# Refining a nanobody against a DDE family transposase

The target is a DDE family transposase from Streptomycetaceae, or possibly one domain of it: MFAVELSFTVDRVGVPPSTETVEASVLRNGCGGRTRLEHLRVRRIAQAMFVVAFLAARTAGDASDFARRIGWQVSAELRHLQYIGQRVWTGDDF

The starting binder is a nanobody: QVQLQESGGGLVQAGGSLRLSCAASERGVVILSMGWFRQGPGKEREFAAAIDWFWETTYYADSVKGRFTISRDNDKNTVYLQMNSLKPDDTAVYYCAADTRIRRRGLPSESVYDYWGQGTQVTVSS

The two are predicted to dock like this:
Amino acid sequence: MFAVELSFTVDRVGVPPSTETVEASVLRNGCGGRTRLEHLRVRRIAQAMFVVAFLAARTAGDASDFARRIGWQVSAELRHLQYIGQRVWTGDDF
Amino acid sequence: QVQLQESGGGLVQAGGSLRLSCAASERGVVILSMGWFRQGPGKEREFAAAIDWFWETTYYADSVKGRFTISRDNDKNTVYLQMNSLKPDDTAVYYCAADTRIRRRGLPSESVYDYWGQGTQVTVSS
Repeated sequence: MFAVELSFTVDRVGVPPSTETVEASVLRNGCGGRTRLEHLRVRRIAQAMFVVAFLAARTAGDASDFARRIGWQVSAELRHLQYIGQRVWTGDDF
Repeated sequence: QVQLQESGGGLVQAGGSLRLSCAASERGVVILSMGWFRQGPGKEREFAAAIDWFWETTYYADSVKGRFTISRDNDKNTVYLQMNSLKPDDTAVYYCAADTRIRRRGLPSESVYDYWGQGTQVTVSS
């Protein structure tokens, strides 16, 4: 089990997507691969949007590749978000 | 960067109450959690309470559970520590600290906080 953190900046101008809209986009783009998305949490805090996704993946590298792909795909689908990076967590105390 | 300013410390009789405030200003980063630590005379600095924006969770040291309440102002980066039923053992310098990263759930360690206030003295007399 891995957790991956995706970070986006939210545009100051325009109407940014809701956390529900971001969640739906992650779920849509997270289907059909070797890495299985099991759960996610989305939060907007100030001018940032954070996604933590819980993944059944073979390695931390696979989790990181999944996160990078999803981050770019979500940013491409939704206006007023810019993907800025990801971080992979490993550990048992989520 | 992050700047933190504590206020609300002072002298209080045992059994009394105080409310500490920590006003934060940040530039170029987003604060994701804040906490209170305290250092009593001749003691190591210890965790008291924390609040996390991402997990929407509060944490308390066992020594303060039920007596201290951490909260935040929704409109500003200000965190409060309501301290009730104070004891002489609560005498300490209280420090506010801030973290700009999402962390694992669980009792936070001092080492996760990169930003610290100057501290405010709380003295509880018998």

The site lies mostly on the target's strands, where Ile45, Phe50 and Val52 form a hydrophobic patch bordered by Arg41 and Arg43. It extends to target Arg87, Trp89, Asp93 and Phe94.

The nanobody is numbered sequentially, without an antibody scheme. In its CDR1 loop, Val30 and Leu32 rest on the hydrophobic patch. CDR2 brings Trp53, Phe54 and Trp55 to the site, along with Glu56, which forms salt bridges with target Arg41 and Arg43. CDR3 reaches from the patch toward the end of the target chain.

All structures and binding effects here come from computation, and none has been measured. Each variant is made from, and compared with, the baseline, meaning the best design so far.

## The CDR3 arginines and CDR2 aromatics

Mutating Arg103 to Lys in CDR3 gives a variant that scores below the baseline. The arginine only grazes target Trp89, yet with lysine the nanobody cannot be placed reliably. Both side chains are positive, so charge alone seems insufficient here.

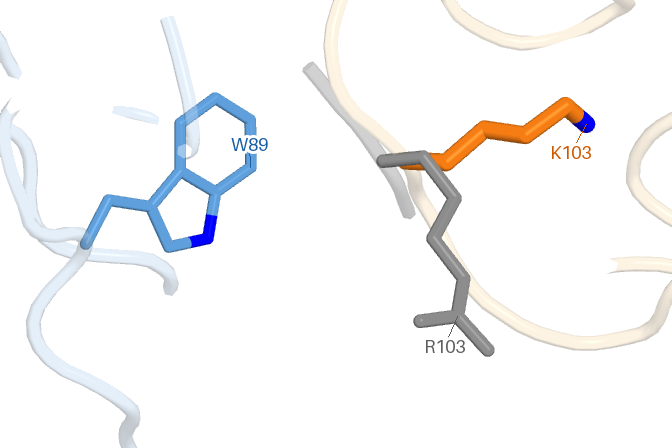
Arg103 to Lys beside target Trp89, with the old side chain in gray, the new one in orange and the target in blue. Here and below, any dashes link polar atoms that lie close in one sampled model; the description keeps to bonds found in a majority of the models.

Combining Phe54 to Tyr, Trp55 to Phe and Arg101 to Glu is predicted to bind far worse. In the baseline, binder Phe54 nestles among target Arg41, Arg43, Ile45, Phe50 and Val52, binder Trp55 lies against target Arg41 and Trp89, and binder Arg101 sits near target Arg87. The variant has no dependable pose, and no single mutation can be blamed.

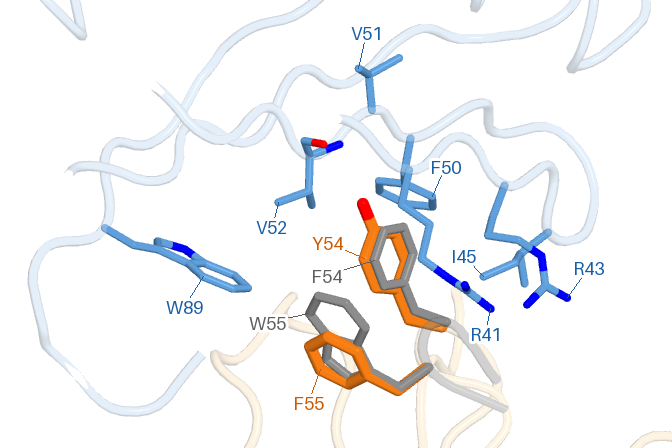
Phe54 to Tyr and Trp55 to Phe, overlaid on the baseline pose near target Arg41, Arg43, Phe50 and Trp89.

Together, Phe54 to Glu, Trp55 to Asp and Arg104 to Tyr are computed to be strongly unfavorable. Acids might seem suited to target Arg41 and Arg43, but they replace large rings that supply packing, while binder Arg104 gives up its salt bridge to target Asp93. No clear binding mode emerges, and the effects cannot be separated.

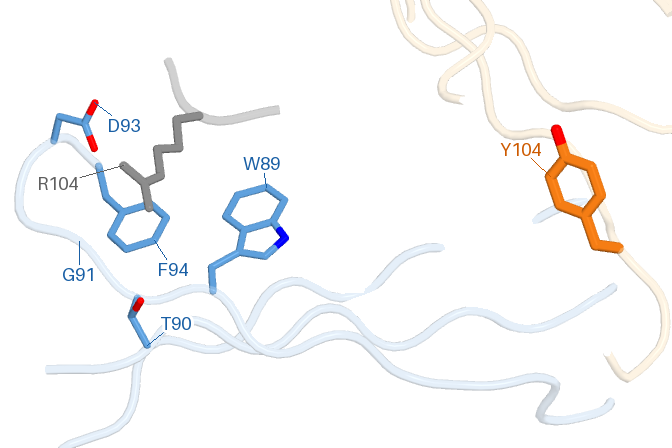
Arg104 to Tyr, overlaid on the baseline pose near target Trp89, Asp93 and Phe94.

Arg104 to Pro is predicted to bind better. The arginine pairs with target Asp93 and leans on Phe94, whereas proline sits against target Trp89, Asp93 and Phe94. Nonpolar packing in this aromatic corner appears to be worth more than the salt bridge, and proline may also stiffen CDR3. Pro104 joins the baseline.

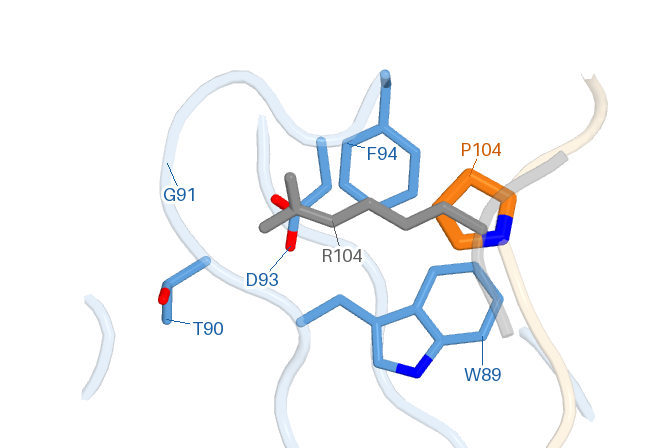
Arg104 to Pro with target Trp89, Asp93 and Phe94.

## The hydrophobic patch

Changing the binder's Phe54 to Leu is expected to hurt badly. The ring spans the patch and both bordering arginines, with a backbone hydrogen bond to target Arg43. With leucine, the complex becomes uncertain. A smaller, branched side chain probably cannot cover the same surface as a flat ring.

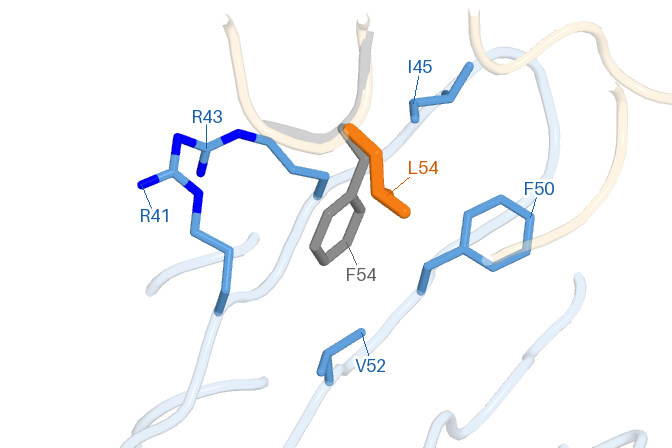
Phe54 to Leu, overlaid on the baseline pose among target Arg41, Arg43, Ile45, Phe50 and Val52.

Phe54 to Tyr, now on its own, scores far below the baseline. The ring is retained, but no trustworthy pose results. One plausible reason is that a hydroxyl is costly to bury against target Ile45, Phe50 and Val52.

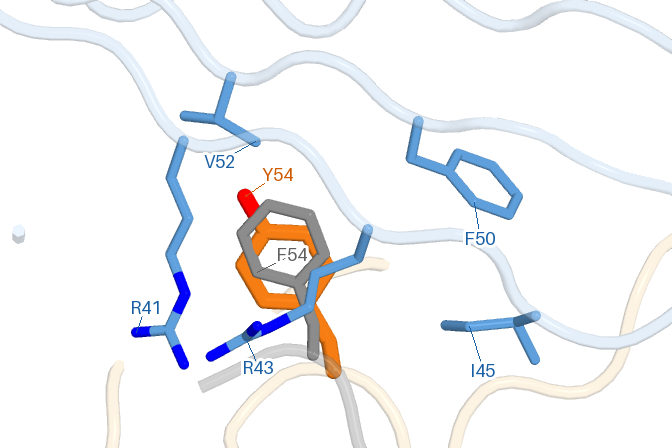
Phe54 to Tyr among target Arg41, Arg43, Ile45, Phe50 and Val52.

In CDR1, Ile31 to Ala is computed to be highly unfavorable. The isoleucine merely brushes target Ile45, yet the variant cannot be positioned with confidence. That contact does not explain so large an effect; the side chain may instead support the loop's shape.

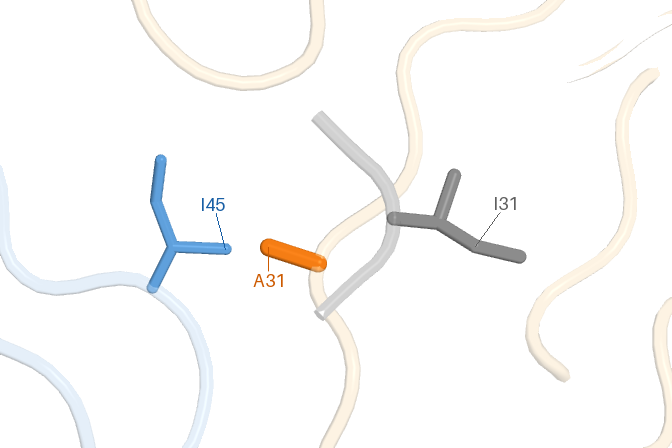
Ile31 to Ala, overlaid on the baseline pose beside target Ile45.

## CDR3 around target Arg87 and Trp89

Arg101 to Glu scores about level with the baseline. It turns a like-charge encounter with target Arg87 into a salt bridge, while binder Trp55 loses contact with target Trp89. Salt bridges often gain little because both partners must shed water, which may apply here. The baseline keeps Arg101.

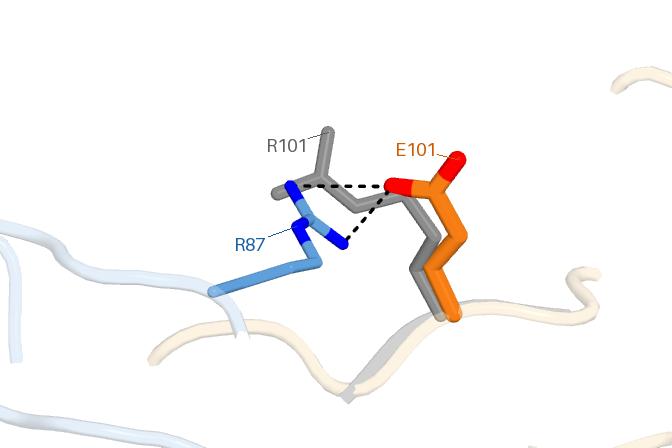
Arg101 to Glu beside target Arg87.

Arg103 to Val is predicted to bind worse. Valine makes no lasting contact in place of the arginine's light touch on target Trp89, and binder Trp55 also parts from that residue. Taken with the lysine variant, this suggests a preference for arginine that the contacts do little to explain.

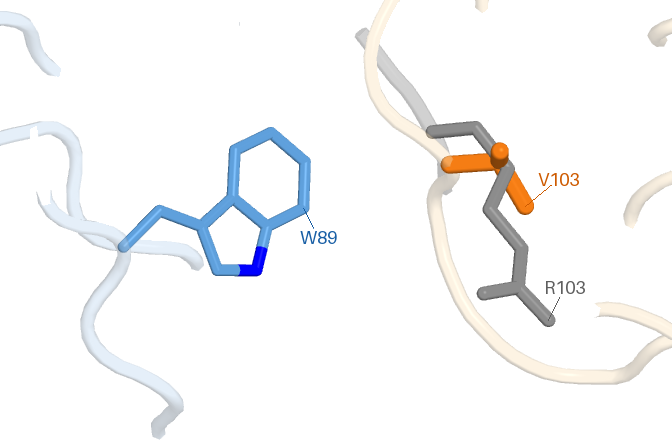
Arg103 to Val beside target Trp89.

Ile102 to Phe is expected to hurt severely. The isoleucine fits among target Glu5, Phe50, Val52 and Trp89, and phenylalanine leaves the nanobody without a reliable placement. Both are hydrophobic, so the ring is probably the wrong size or shape for this space.

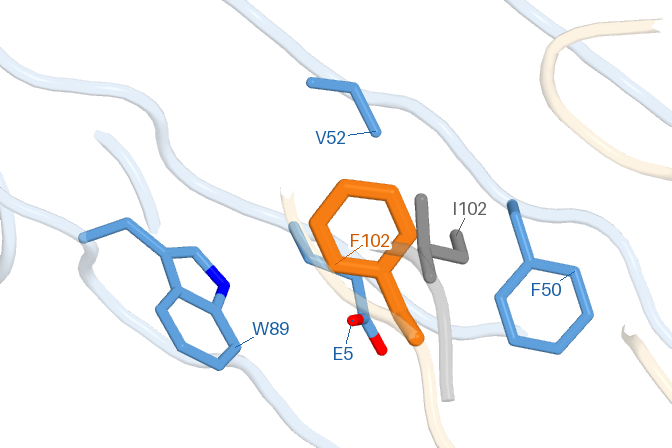
Ile102 to Phe among target Glu5, Phe50, Val52 and Trp89.

A variant carrying Trp55 to Asp, Ile102 to Lys and Arg103 to Leu scores far below the baseline. All three original residues touch target Trp89 to some degree, and the new complex is poorly defined. Putting charges at two packing positions is a likely cost, though each mutation's share is unknown.

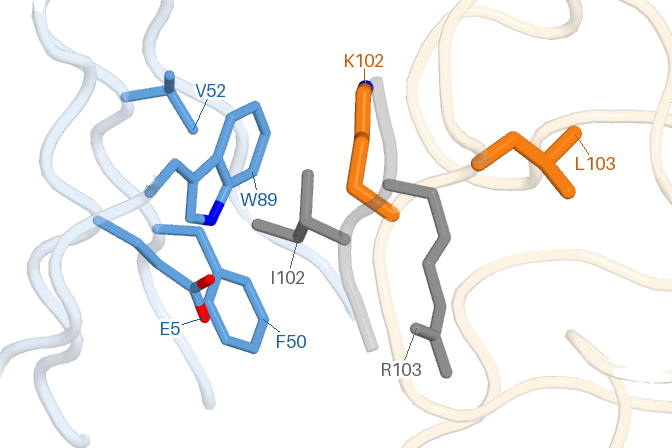
Ile102 to Lys and Arg103 to Leu, overlaid on the baseline pose near target Glu5, Phe50, Val52 and Trp89.

Ile102 to Pro is computed to be unfavorable. The nanobody adopts a different pose, in which proline still meets target Val52 and Trp89 but trades Glu5 and Phe50 for Ala3 and the target's own Phe54. The shift suggests that isoleucine helps hold CDR3 in register on the strands.

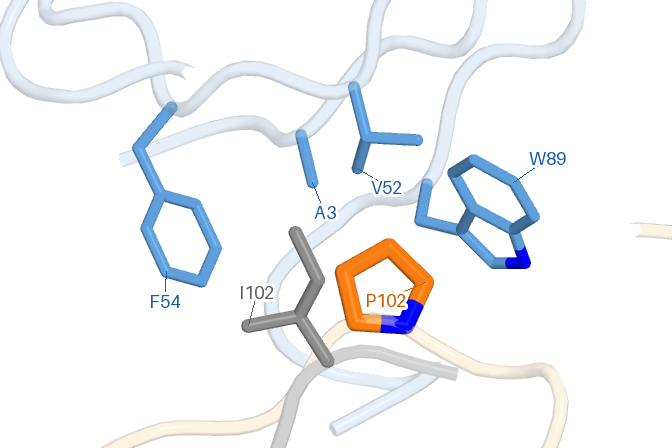
Ile102 to Pro with target Ala3, Val52, Phe54 and Trp89, the old binder overlaid on the new pose.

## Around target Phe50 and Arg41

Leu32 to Ile in CDR1 scores above the baseline. Leucine touches target Ile45 and Phe50, while isoleucine touches only Phe50, so added contact is not the explanation. Branching closer to the backbone may suit the loop or the fit against that ring. Ile32 is carried forward alongside Pro104.

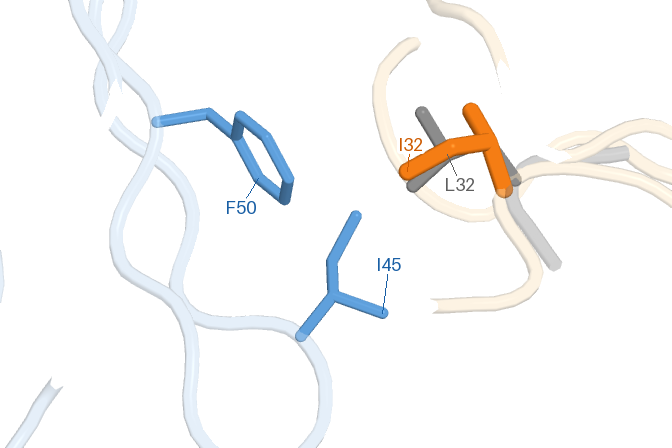
Leu32 to Ile beside target Ile45 and Phe50.

Trp55 to Arg in CDR2 is predicted to bind much worse. Tryptophan lies against target Arg41 and Trp89 and makes a backbone hydrogen bond to Arg41. The new arginine meets target Phe94 instead, and binder Ile102 also exchanges target Trp89 for Phe94. Loss of the broad ring and repulsion from target Arg41 could both contribute.

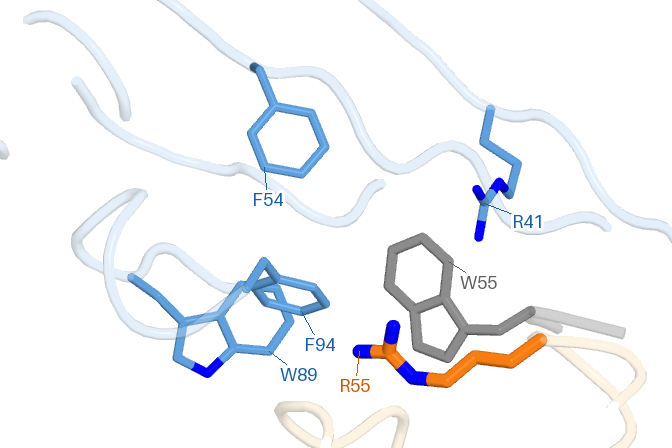
Trp55 to Arg with target Arg41, Phe54, Trp89 and Phe94.

Arg105 to Leu in CDR3 is computed to be roughly neutral. It removes a positive charge near target Arg41, but leucine finds no steady partner, and binder Trp55 slips off target Trp89. Relieving this repulsion seems to offer little, and the baseline retains Arg105.

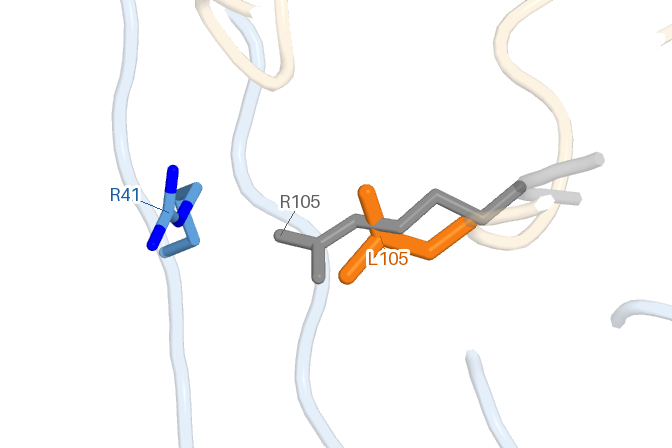
Arg105 to Leu near target Arg41.

The binder's Phe54 to Leu, this time with Ile32 present, scores far below the baseline. The ring's packing against target Arg41, Arg43, Phe50 and Val52 again gives way to an uncertain pose. The CDR1 change apparently does not make a smaller side chain acceptable.

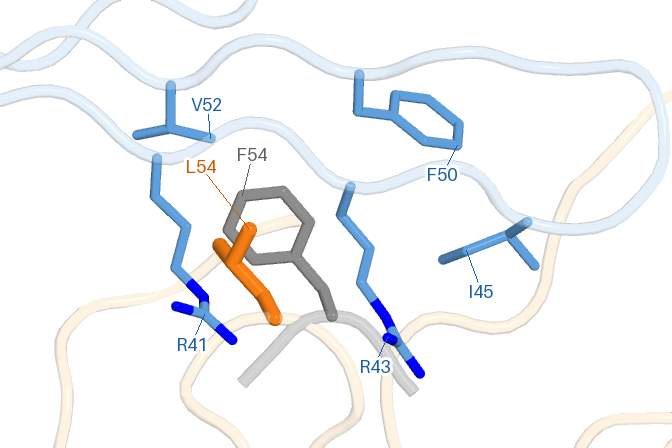
Phe54 to Leu among target Arg41, Arg43, Ile45, Phe50 and Val52.

On the same baseline, Phe54 to Tyr is expected to hurt greatly. Tyrosine does occupy the site, keeping the ring's packing partners, adding target Ile45 and hydrogen bonding to the backbone of target Arg41 and Val52. Its own backbone bond moves from target Arg41 to Arg43, and binder Trp55 loses target Trp89. These contacts do not account for the size of the penalty, but the new bonds may fail to repay the cost of burying a hydroxyl.

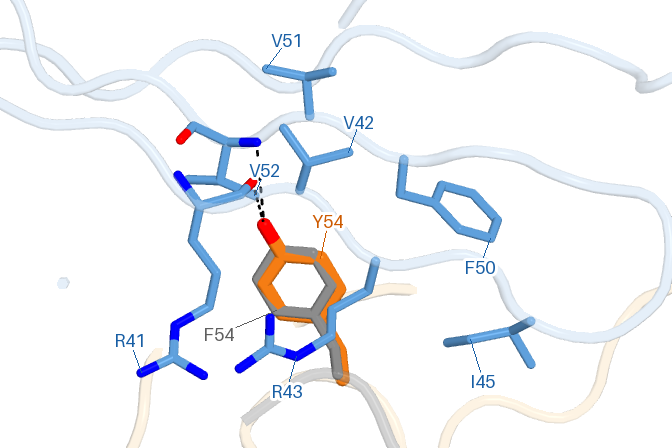
Phe54 to Tyr with target Arg41, Arg43, Ile45, Phe50 and Val52.

## Aromatic residues across the interface

The combination of Trp53 to Phe, Pro104 to Tyr and Arg105 to Lys is predicted to bind better. Binder Phe53 rests on target Ile45, as tryptophan does. Pro104 touches only target Phe94 in this baseline, whereas Tyr104 reaches target Phe54, Trp89 and Phe94 and forms a backbone-to-backbone hydrogen bond with Asp93. Binder Lys105 has no stable contact, ending the like-charge approach to target Arg41. Elsewhere, binder Trp55 and Arg101 stop packing against target Trp89 and Arg87, respectively.

The tyrosine's wider packing is an appealing explanation, but no variant isolates it, and Tyr104 also appears in the much poorer variant with acids in CDR2. All three mutations enter the baseline.

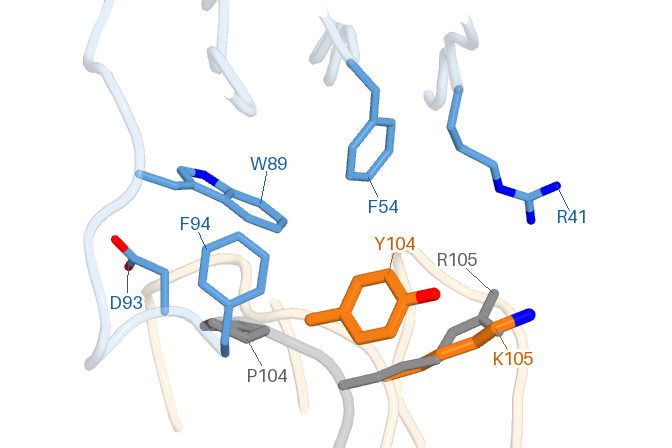
Pro104 to Tyr and Arg105 to Lys with target Arg41, Phe54, Trp89, Asp93 and Phe94.

Mutating the binder's Phe54 to Met is computed to be unfavorable. Methionine preserves the contacts with target Arg41, Arg43, Ile45, Phe50 and Val52, although binder Trp55 loses its backbone hydrogen bond to target Arg41. A flexible chain can reach the same neighbors, but probably fills the space less snugly than a rigid ring.

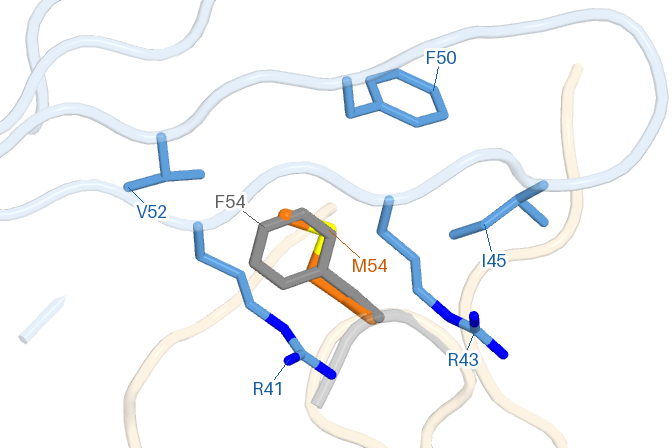
Phe54 to Met among target Arg41, Arg43, Ile45, Phe50 and Val52.

## The whole interface

The best design carries Leu32 to Ile, Trp53 to Phe, Arg104 to Tyr (by way of proline) and Arg105 to Lys. It is predicted to bind far better than the starting nanobody, and its interface is modelled with confidence.

Its sequence is: QVQLQESGGGLVQAGGSLRLSCAASERGVVIISMGWFRQGPGKEREFAAAIDFFWETTYYADSVKGRFTISRDNDKNTVYLQMNSLKPDDTAVYYCAADTRIRYKGLPSESVYDYWGQGTQVTVSS

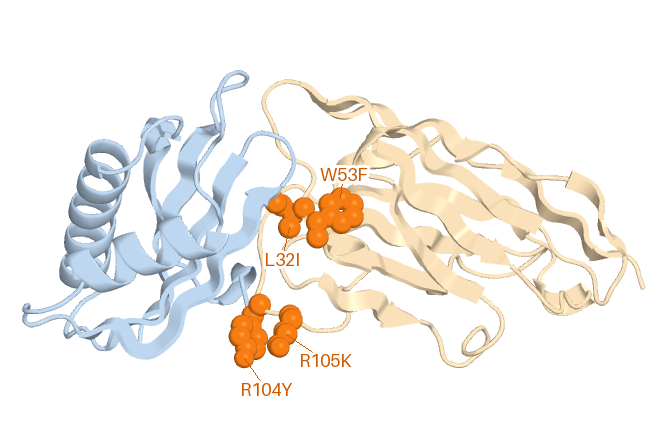
The final complex, with the target in pale blue, the binder in pale orange and side chains that differ from the start as orange spheres.

The predictions favor a binder anchored by Phe54, Trp55 and Ile102. Position 54 prefers a plain phenyl ring on the hydrophobic patch, position 55 a broad aromatic against target Arg41, and position 102 a branched aliphatic chain among target Phe50, Val52 and Trp89. Binder Glu56 pairs with target Arg41 and Arg43, though no variant tests its value.

Around that core, the predictions favor isoleucine at binder positions 31 and 32, and an uncharged ring at 104 facing target Trp89 and Phe94: proline, or tyrosine together with binder Phe53 and Lys105. They also favor keeping binder Arg103, which in the final model hydrogen bonds to the backbone of target Asp92.

Removing like charges at binder positions 101 or 105 brings no predicted gain alone. The changes to avoid, according to the predictions, are charges at the anchor positions, trimming binder Ile31, and even conservative-looking replacements of binder Phe54 or Ile102.